A surface that mixes nonpolar side chains, exposed backbone and charges of both signs asks a binder to solve several chemical problems at once: it must cover the nonpolar groups while offering partners to the polar groups that it deprives of water. The site considered here, on the UPF0738 protein AC625_05880 from Bacillaceae, posed this problem across strands, loops and helical segments.

Target sequence: MREKIHIVEAVIETGNLVLIPDKEVEIAKLIPKEQVIVDSDNASFIYLVEDVESYTYIFLPEAIWASLKQAMEERLPVILKSGDKKLELPGLYEELTYLIDNIEGNGNYGEGFVAKVEQMFIS

The binder was an 86-residue miniprotein that met the site with an N-terminal loop and two helices.

Starting sequence: GRRISNRKKSSKIFDEKNVKKALRRLKILAKYGDEKNFINEVEFALDGTEKNPKLQKEFISKATEIVKGQPEELRIEFFEVIEEVL

The two are predicted to dock like this:
Amino acid sequence: MREKIHIVEAVIETGNLVLIPDKEVEIAKLIPKEQVIVDSDNASFIYLVEDVESYTYIFLPEAIWASLKQAMEERLPVILKSGDKKLELPGLYEELTYLIDNIEGNGNYGEGFVAKVEQMFIS
Amino acid sequence: GRRISNRKKSSKIFDEKNVKKALRRLKILAKYGDEKNFINEVEFALDGTEKNPKLQKEFISKATEIVKGQPEELRIEFFEVIEEVL
Repeated sequence: MREKIHIVEAVIETGNLVLIPDKEVEIAKLIPKEQVIVDSDNASFIYLVEDVESYTYIFLPEAIWASLKQAMEERLPVILKSGDKKLELPGLYEELTYLIDNIEGNGNYGEGFVAKVEQMFIS
Repeated sequence: GRRISNRKKSSKIFDEKNVKKALRRLKILAKYGDEKNFINEVEFALDGTEKNPKLQKEFISKATEIVKGQPEELRIEFFEVIEEVL
């Protein structure tokens, strides 16, 4: 079973977008992969990190997209925080831009999901 | 024939970096088990490489290798999608 981390809060602090996970995360083991995929059924983008022999999926659900959009516009570093530990997630905005372009007007992602993405990120 | 698609054709033109990233996404989507979005990524890359036949052939060849290890339903849908290009 692959590890899944759901971001429950995203706040802009001191020039960073800080992502708060739903559980304690052993950040020292994680290697950011600069890769994002879409999970349209769950209205989420998923940032990929690697943990030794497997992937860990960091879910960026719709609830945090407003903060994500603002940070993207300001080009703020994206930081995953767990306790006193932090991990930068590089390449997130480049991947999001690519995916949003593919989702725009693409009903194969599901019309409800497409509308949410367009409403938040396009315009 | 071509599958009926509920999408606007993308105007993005893919370079080699875009194709490499698309192929990485396909591997991840296959491992994640999201067949719908696997096909969405394939269609996006086919659209983006439409005007670069050499790059499109490279994408198709490498995507075919990725799909070989996948369930029959995904393999069938993948080959239906690329049939319209070949």

All structures and binding effects described here were predicted by calculation, and none was measured. Each candidate was compared with its parent, the best design up to that point, and its mutations were carried forward only if it ranked higher.

The first candidate, N40R in the binder's second helix, was disfavored by the calculation. Asn40 had rested against the target's Asn108 and Tyr109. With arginine there, the binder could not be placed reliably on the target, so no new contacts could be assigned. A long, charged side chain may have been hard to accommodate, but this remained conjecture.

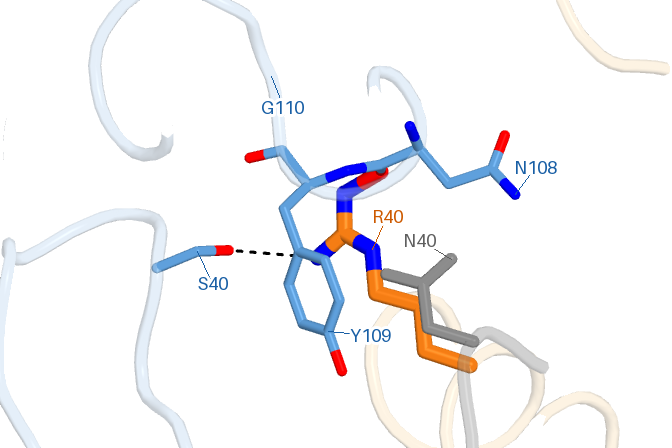
The N40R site, with the old side chain in gray, the new one in orange, and target residues Ser40, Asn108, Tyr109 and Gly110 in blue. These views use one predicted model apiece and draw its polar contacts as dashes; the text counts only contacts that most of the models share.

The calculation strongly favored K31E, in the first helix. Lys31 had hydrogen-bonded through its backbone to the target's Arg2, which placed two positively charged residues together. Glu31 lay against the same arginine and formed a salt bridge with it. Exchanging a likely repulsion for an attraction was the simplest explanation, and this candidate became the parent.

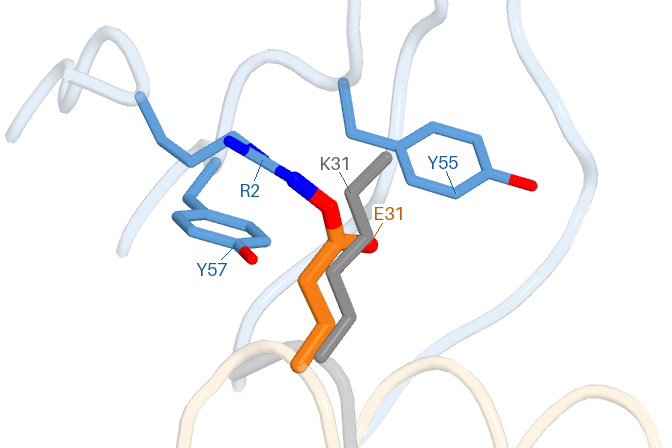
The K31E mutation with target residues Arg2, Tyr55 and Tyr57.

I28T, a turn earlier in that helix, left the ranking essentially unchanged and was not kept. Ile28 had touched the target's Gln35, Ile37, Leu48 and Tyr55. Threonine retained the contacts with Ile37 and Leu48 and hydrogen-bonded to Gln35, while the binder's Arg24 moved its hydrogen bond from Gln35 to the backbone of target Glu34. The new polar interactions may have roughly repaid the lost packing.

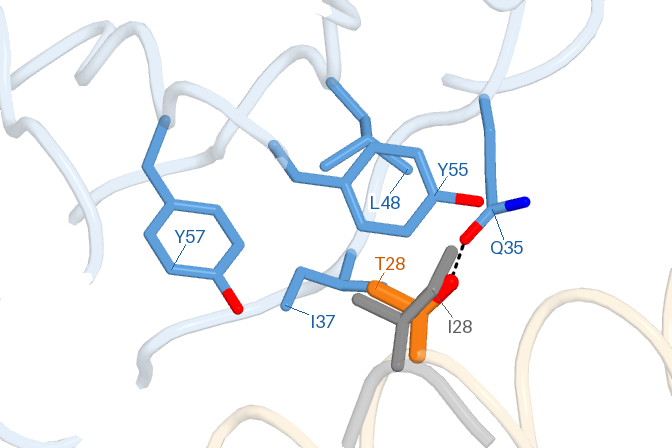
The I28T mutation among target residues Gln35, Ile37, Leu48, Tyr55 and Tyr57.

A tyrosine at position 31, E31Y, was disfavored. The new residue still lay against the target's Arg2, but a neutral phenol could not reproduce the glutamate's salt bridge. The binder's Ile28 also lost contact with target Gln35. The comparison suggested that charge mattered here beyond simple contact with the arginine.

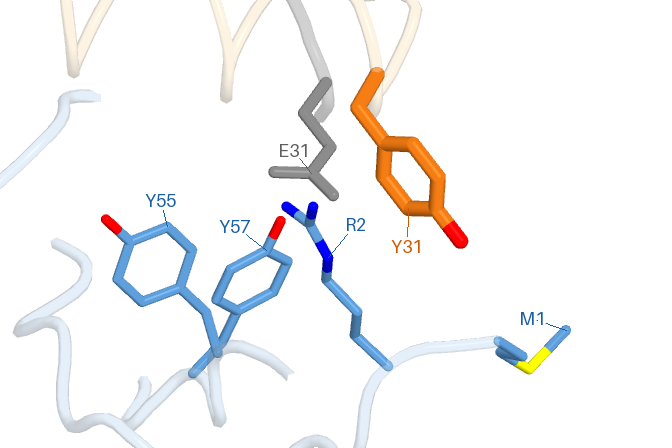
The E31Y mutation with target residues Met1, Arg2, Tyr55 and Tyr57.

The candidate carrying I28K was strongly disfavored by the calculation. Isoleucine had occupied a largely nonpolar patch that included the target's Ile37, Leu48 and Tyr55, and the lysine variant yielded no trustworthy model of the complex. Since the small, neutral threonine had been tolerated, the length of lysine or the cost of burying its charge was a likelier cause than polarity alone.

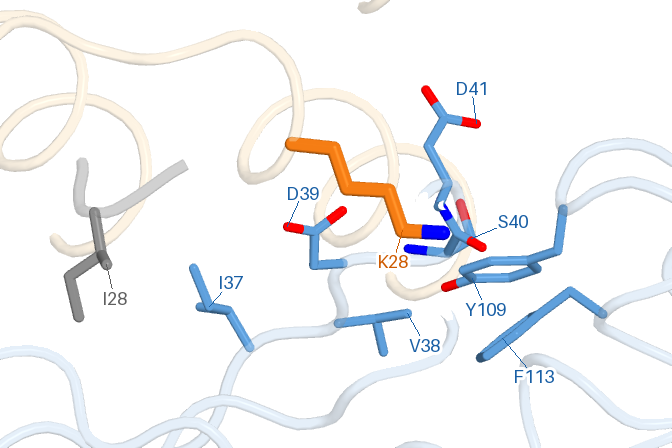
The I28K variant laid onto the parent's pose, with target residues including Ile37, Val38, Asp39 and Tyr109.

E31H ranked far below the parent. Where the binder's glutamate had paired with target Arg2, histidine only grazed it, and the backbone of binder Asn40 lost its hydrogen bond to target Asn102. Being mostly uncharged at neutral pH, histidine apparently supplied neither the ion pair of glutamate nor the close contact that tyrosine had preserved.

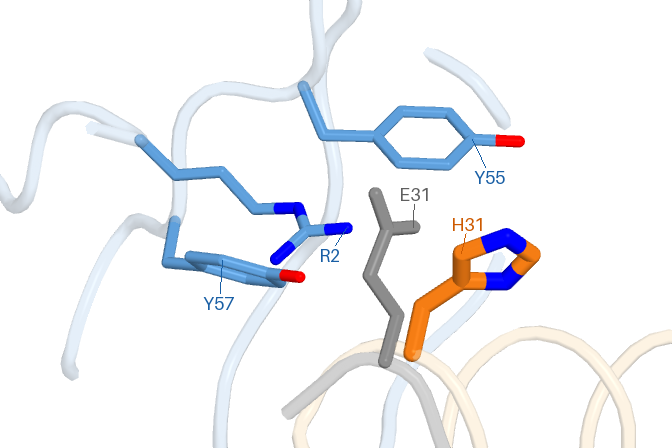
The E31H mutation beside target residues Arg2, Tyr55 and Tyr57.

In the second helix, E41W was strongly disfavored. Glu41 had touched and hydrogen-bonded to the target's Tyr98. Tryptophan reached further, covering Tyr98, Leu99 and Asn102 and hydrogen-bonding to Tyr109. However, the binder's Phe14 lost contact with Tyr98, and its Arg25 withdrew from target Ile37 and Leu99. The indole seemed to have won its contacts at the expense of its neighbors.

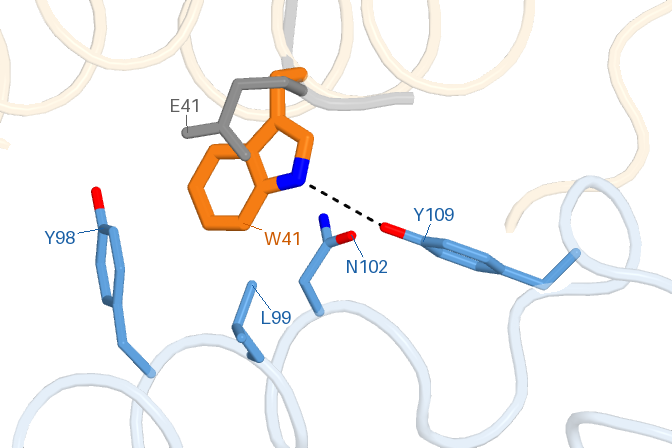
The E41W mutation with target residues Tyr98, Leu99, Asn102 and Tyr109.

The calculation disfavored R7L, in the N-terminal loop. Arg7 had lain against the target's Asn106, whereas leucine found no lasting partner, and the nearby hydrogen bond from binder Ser5 to target Asn108 disappeared. A shorter, purely hydrocarbon side chain was probably a poor match for this polar stretch of the target.

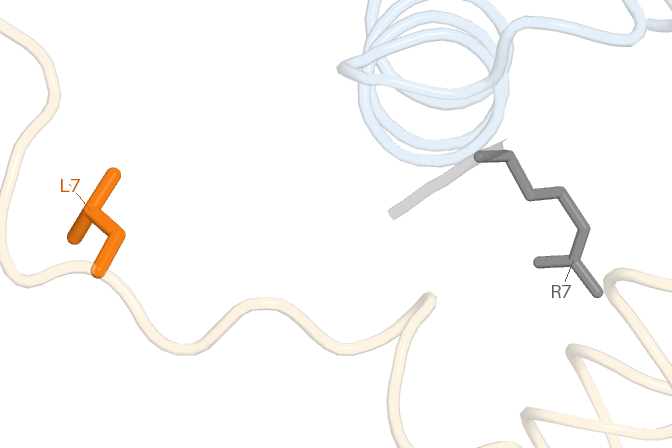
The R7L mutation, with the parent laid onto the new pose and no target residue near enough to be drawn.

Histidine at position 40, N40H, was strongly disfavored. It kept the asparagine's contacts with target Asn108 and Tyr109 and hydrogen-bonded to the backbone of Asn108, but the bond from its own backbone to target Asn102 was lost. In the binder's loop, Asn6 lost its backbone pairing with target Gly107, and Arg7 left target Asn106. Together with N40R, this suggested little tolerance for a side chain larger than asparagine.

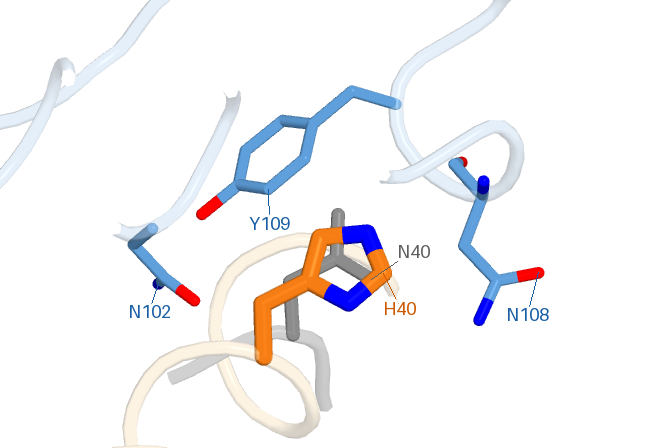
The N40H mutation with target residues Asn102, Asn108 and Tyr109.

F14V, in the loop leading into the first helix, was favored by the calculation. Both phenylalanine and valine touched the target's Tyr98, and the differences lay around them. The binder's Lys12 left Tyr98 for a salt bridge with target Asp101, its Asn18 settled against Tyr98, and its Glu41 lost contact with that tyrosine. The smaller residue may have allowed a better arrangement of its neighbors. F14V joined K31E in the parent.

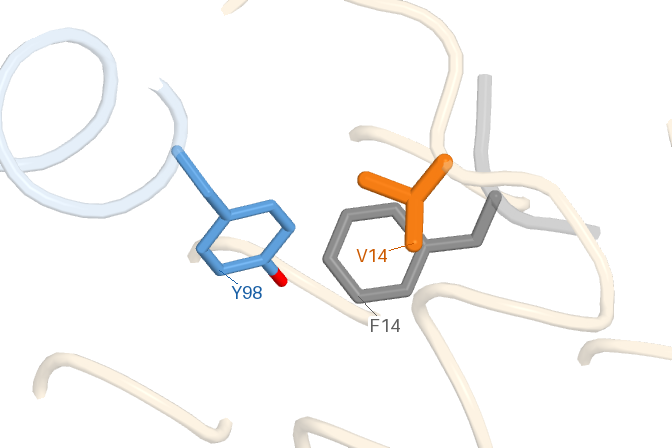
The F14V mutation beside target residue Tyr98.

Reversing a charge in the same loop, K12D, was strongly disfavored. The lysine's salt bridge with target Asp101 gave way to a close approach between two carboxylates. The binder's Ser5 and Asn6 also lost hydrogen bonds to target Asn108, so the presumed repulsion appeared to have unsettled the loop well beyond the mutated residue.

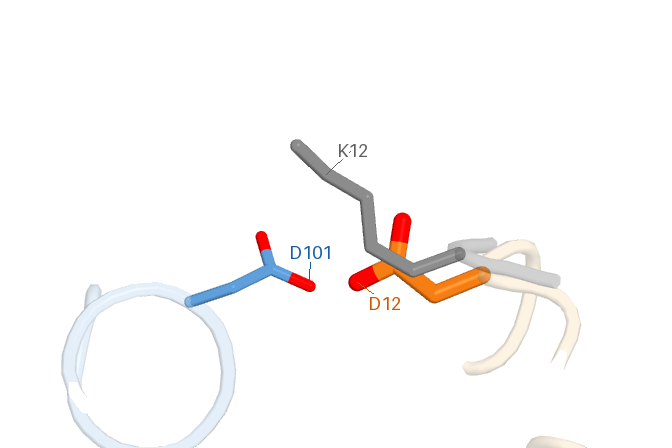
The K12D mutation beside target residue Asp101.

A candidate combining I4E in the loop with E43H in the second helix fell far below the parent. Ile4 had only brushed the target's Asn108, while Glu43 had hydrogen-bonded to it, and neither replacement made a persistent contact. Binder Ser5 also parted from Asn108, and binder Asn6 from target Gly107. Because the mutations came together, the penalty could not be assigned to either.

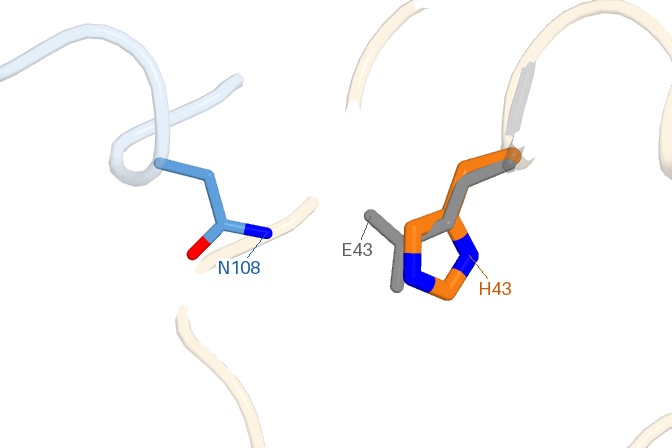
The E43H mutation with target residue Asn108.

The calculation strongly disfavored R25E, in the first helix. Arg25 had served two purposes, lying across the target's Ile37, Tyr98 and Leu99 and forming a salt bridge with its Glu95. Glutamate lost that packing and brought a like charge close to Glu95, and contacts of the binder's Ser5 and Asn6 were lost too. Both the reach and the charge of arginine probably mattered.

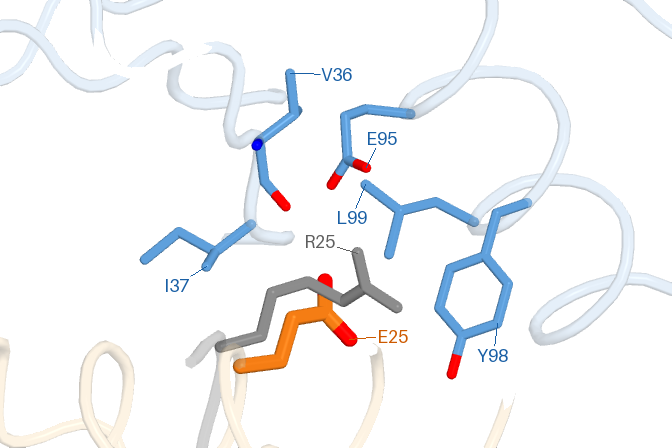
The R25E mutation among target residues Val36, Ile37, Glu95, Tyr98 and Leu99.

K21R and Y32L, made together in the first helix, were favored. Lys21 had formed salt bridges with the target's Glu94 and Glu95; arginine kept the bridge to Glu95 and lay against Glu94 and Tyr98. Tyr32 had contacted target Ile37, Ile46, Tyr57 and Phe59 and hydrogen-bonded to Asp39. Leucine sat instead among Arg2, Leu48, Tyr55 and Tyr57, with its backbone hydrogen-bonded to Arg2. Elsewhere, binder Lys12 gained a salt bridge with target Glu104, and binder Arg7 a hydrogen bond to target Asn102. The helix may have seated better as a whole, although the share of each mutation was unknown. Both passed into the parent, alongside F14V and K31E.

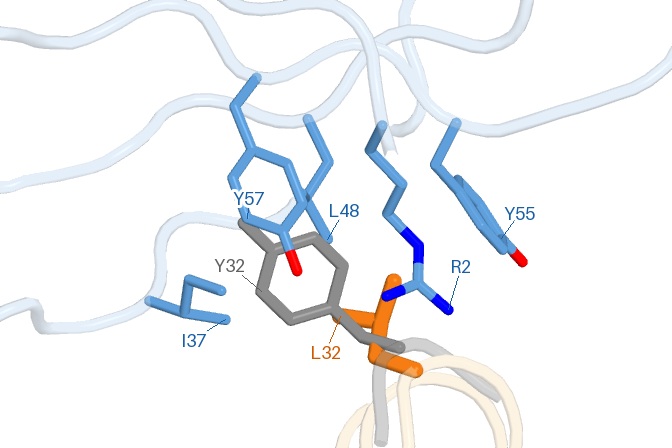
The Y32L mutation, with the parent laid onto the new pose, among target residues Arg2, Ile37, Leu48, Tyr55 and Tyr57.

N18D, near the start of the first helix, was strongly disfavored by the calculation. Asn18 had rested on the target's Tyr98, but aspartate made no stable contact. The binder shifted on the target, gaining interactions with target Gln35 while its loop lost bonds to Gly107 and Asn108. As the two side chains are almost identical in size, the likely cause was the new negative charge, facing a target helix that was already acidic.

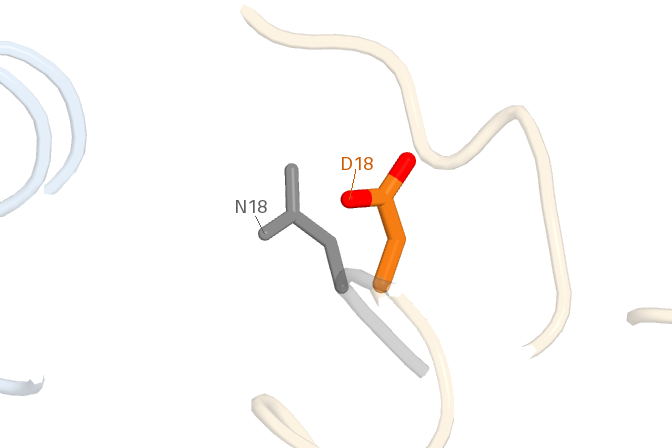
The N18D mutation, with the parent laid onto the new pose and no target residue within drawing distance.

The calculation was roughly indifferent to S5G in the loop, and the parent was retained. Removing the serine hydroxyl removed its hydrogen bond to target Asn108, and the binder's Asn6 and Arg7 lost contacts as well. A new bond from binder Asn40 to Asn108 may have compensated. The result cautioned against blaming earlier penalties on the loss of the Ser5 bond alone.

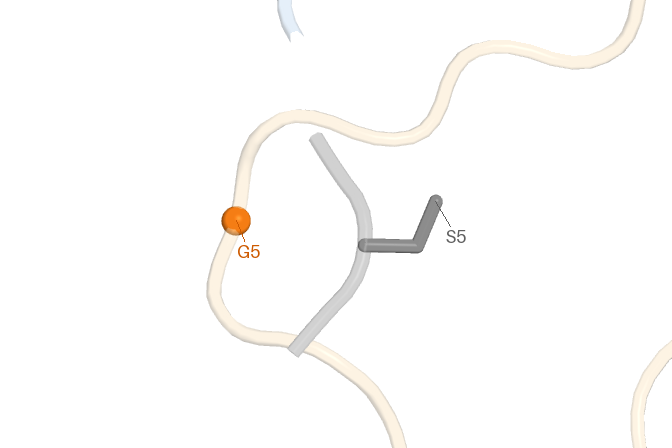
The S5G mutation, with the parent laid onto the new pose and no target residue close enough to appear.

In the second helix, N37E proved strongly disfavored. Asn37 had hydrogen-bonded to the backbone of target Val38. Glutamate instead touched Val38 and Tyr109 and bonded to both the backbone and side chain of target Ser40, so the contacts alone did not explain the penalty. Possibly it arose because a carboxylate cannot donate a hydrogen bond as an amide can, and is costly to desolvate near the target's Asp39.

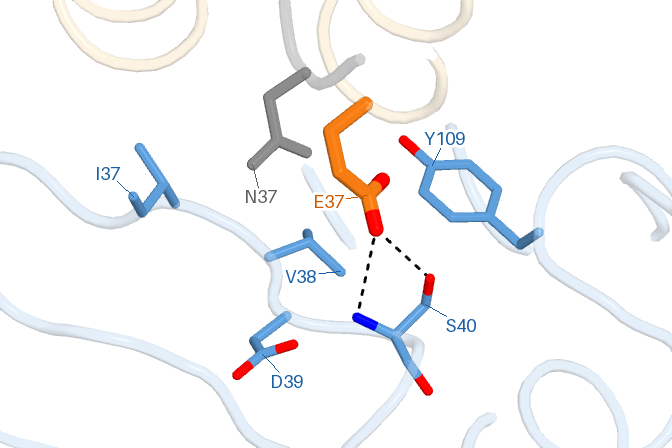
The N37E mutation among target residues Ile37, Val38, Asp39, Ser40 and Tyr109.

Truncation at position 41, E41A, was disfavored. In this parent, Glu41 again touched and hydrogen-bonded to the target's Tyr98, whereas alanine made only a glancing contact with target Asn102. Binder Arg25 also lost its interactions with target Gln35. Read alongside E41W, the result suggested a preference for a polar side chain of intermediate size.

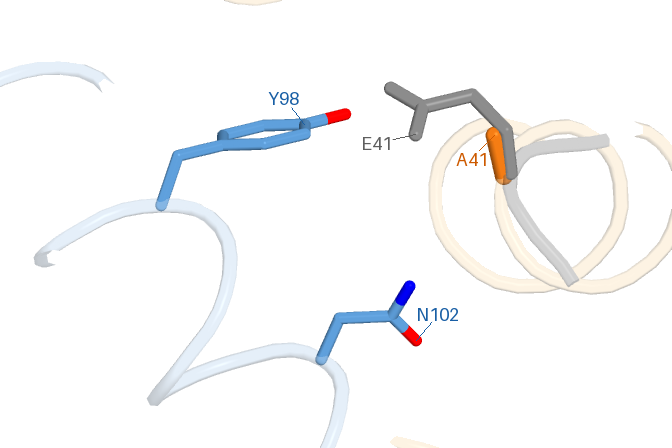
The E41A mutation with target residues Tyr98 and Asn102.

The calculation disfavored R21Y, in the first helix. Tyrosine preserved the contact with target Tyr98 but replaced the arginine's salt bridge to Glu95 with a hydrogen bond, and binder Lys12 lost its bridge to target Glu104. A positive charge, which both lysine and arginine had supplied, probably suited this acidic patch better than a neutral ring.

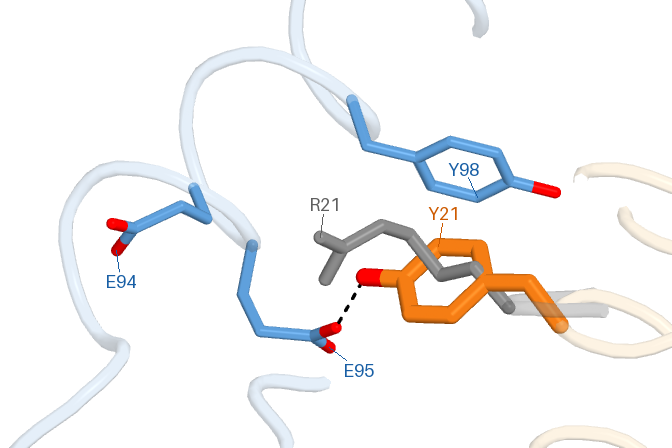
The R21Y mutation with target residues Glu94, Glu95 and Tyr98.

The best design of the series therefore carried F14V, K21R, K31E and Y32L. It was strongly favored over the starting sequence, and its interface was predicted with confidence.

Final sequence: GRRISNRKKSSKIVDEKNVKRALRRLKILAELGDEKNFINEVEFALDGTEKNPKLQKEFISKATEIVKGQPEELRIEFFEVIEEVL

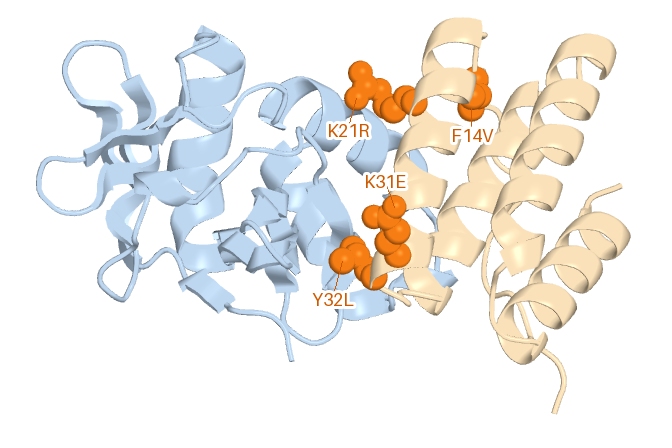
The whole final complex, with the target in pale blue, the binder in pale orange, and the side chains that differ from the start as orange spheres.

Taken together, the predictions favored a binder that answered the target's charges locally. Positive side chains at binder positions 12, 21 and 25 met the acidic stretch from target Glu94 to Glu104, with the arginines also lying against Tyr98. Around that tyrosine, the preferred binder residues were valine at 14, neutral asparagine at 18 and glutamate at 41. Beside target Arg2, glutamate was the best residue tried at position 31, although the final model showed hydrogen bonds from its backbone to Arg2 and from its side chain to target Tyr55 in place of the salt bridge.

Over the target's strands, the predictions favored uncharged side chains: isoleucine or threonine at binder position 28 and, as tested together with Arg21, leucine at 32. They favored compact amides at 37 and 40, facing the target's Val38 backbone and Tyr109, and arginine over leucine at 7, while the hydroxyl at position 5 was dispensable. The changes to avoid, by the same calculations, were negative charge at 12, 18, 25 or 37, lysine at 28, neutral rings in place of the charges at 21 and 31, added bulk at 40 or 41, and truncation at 41.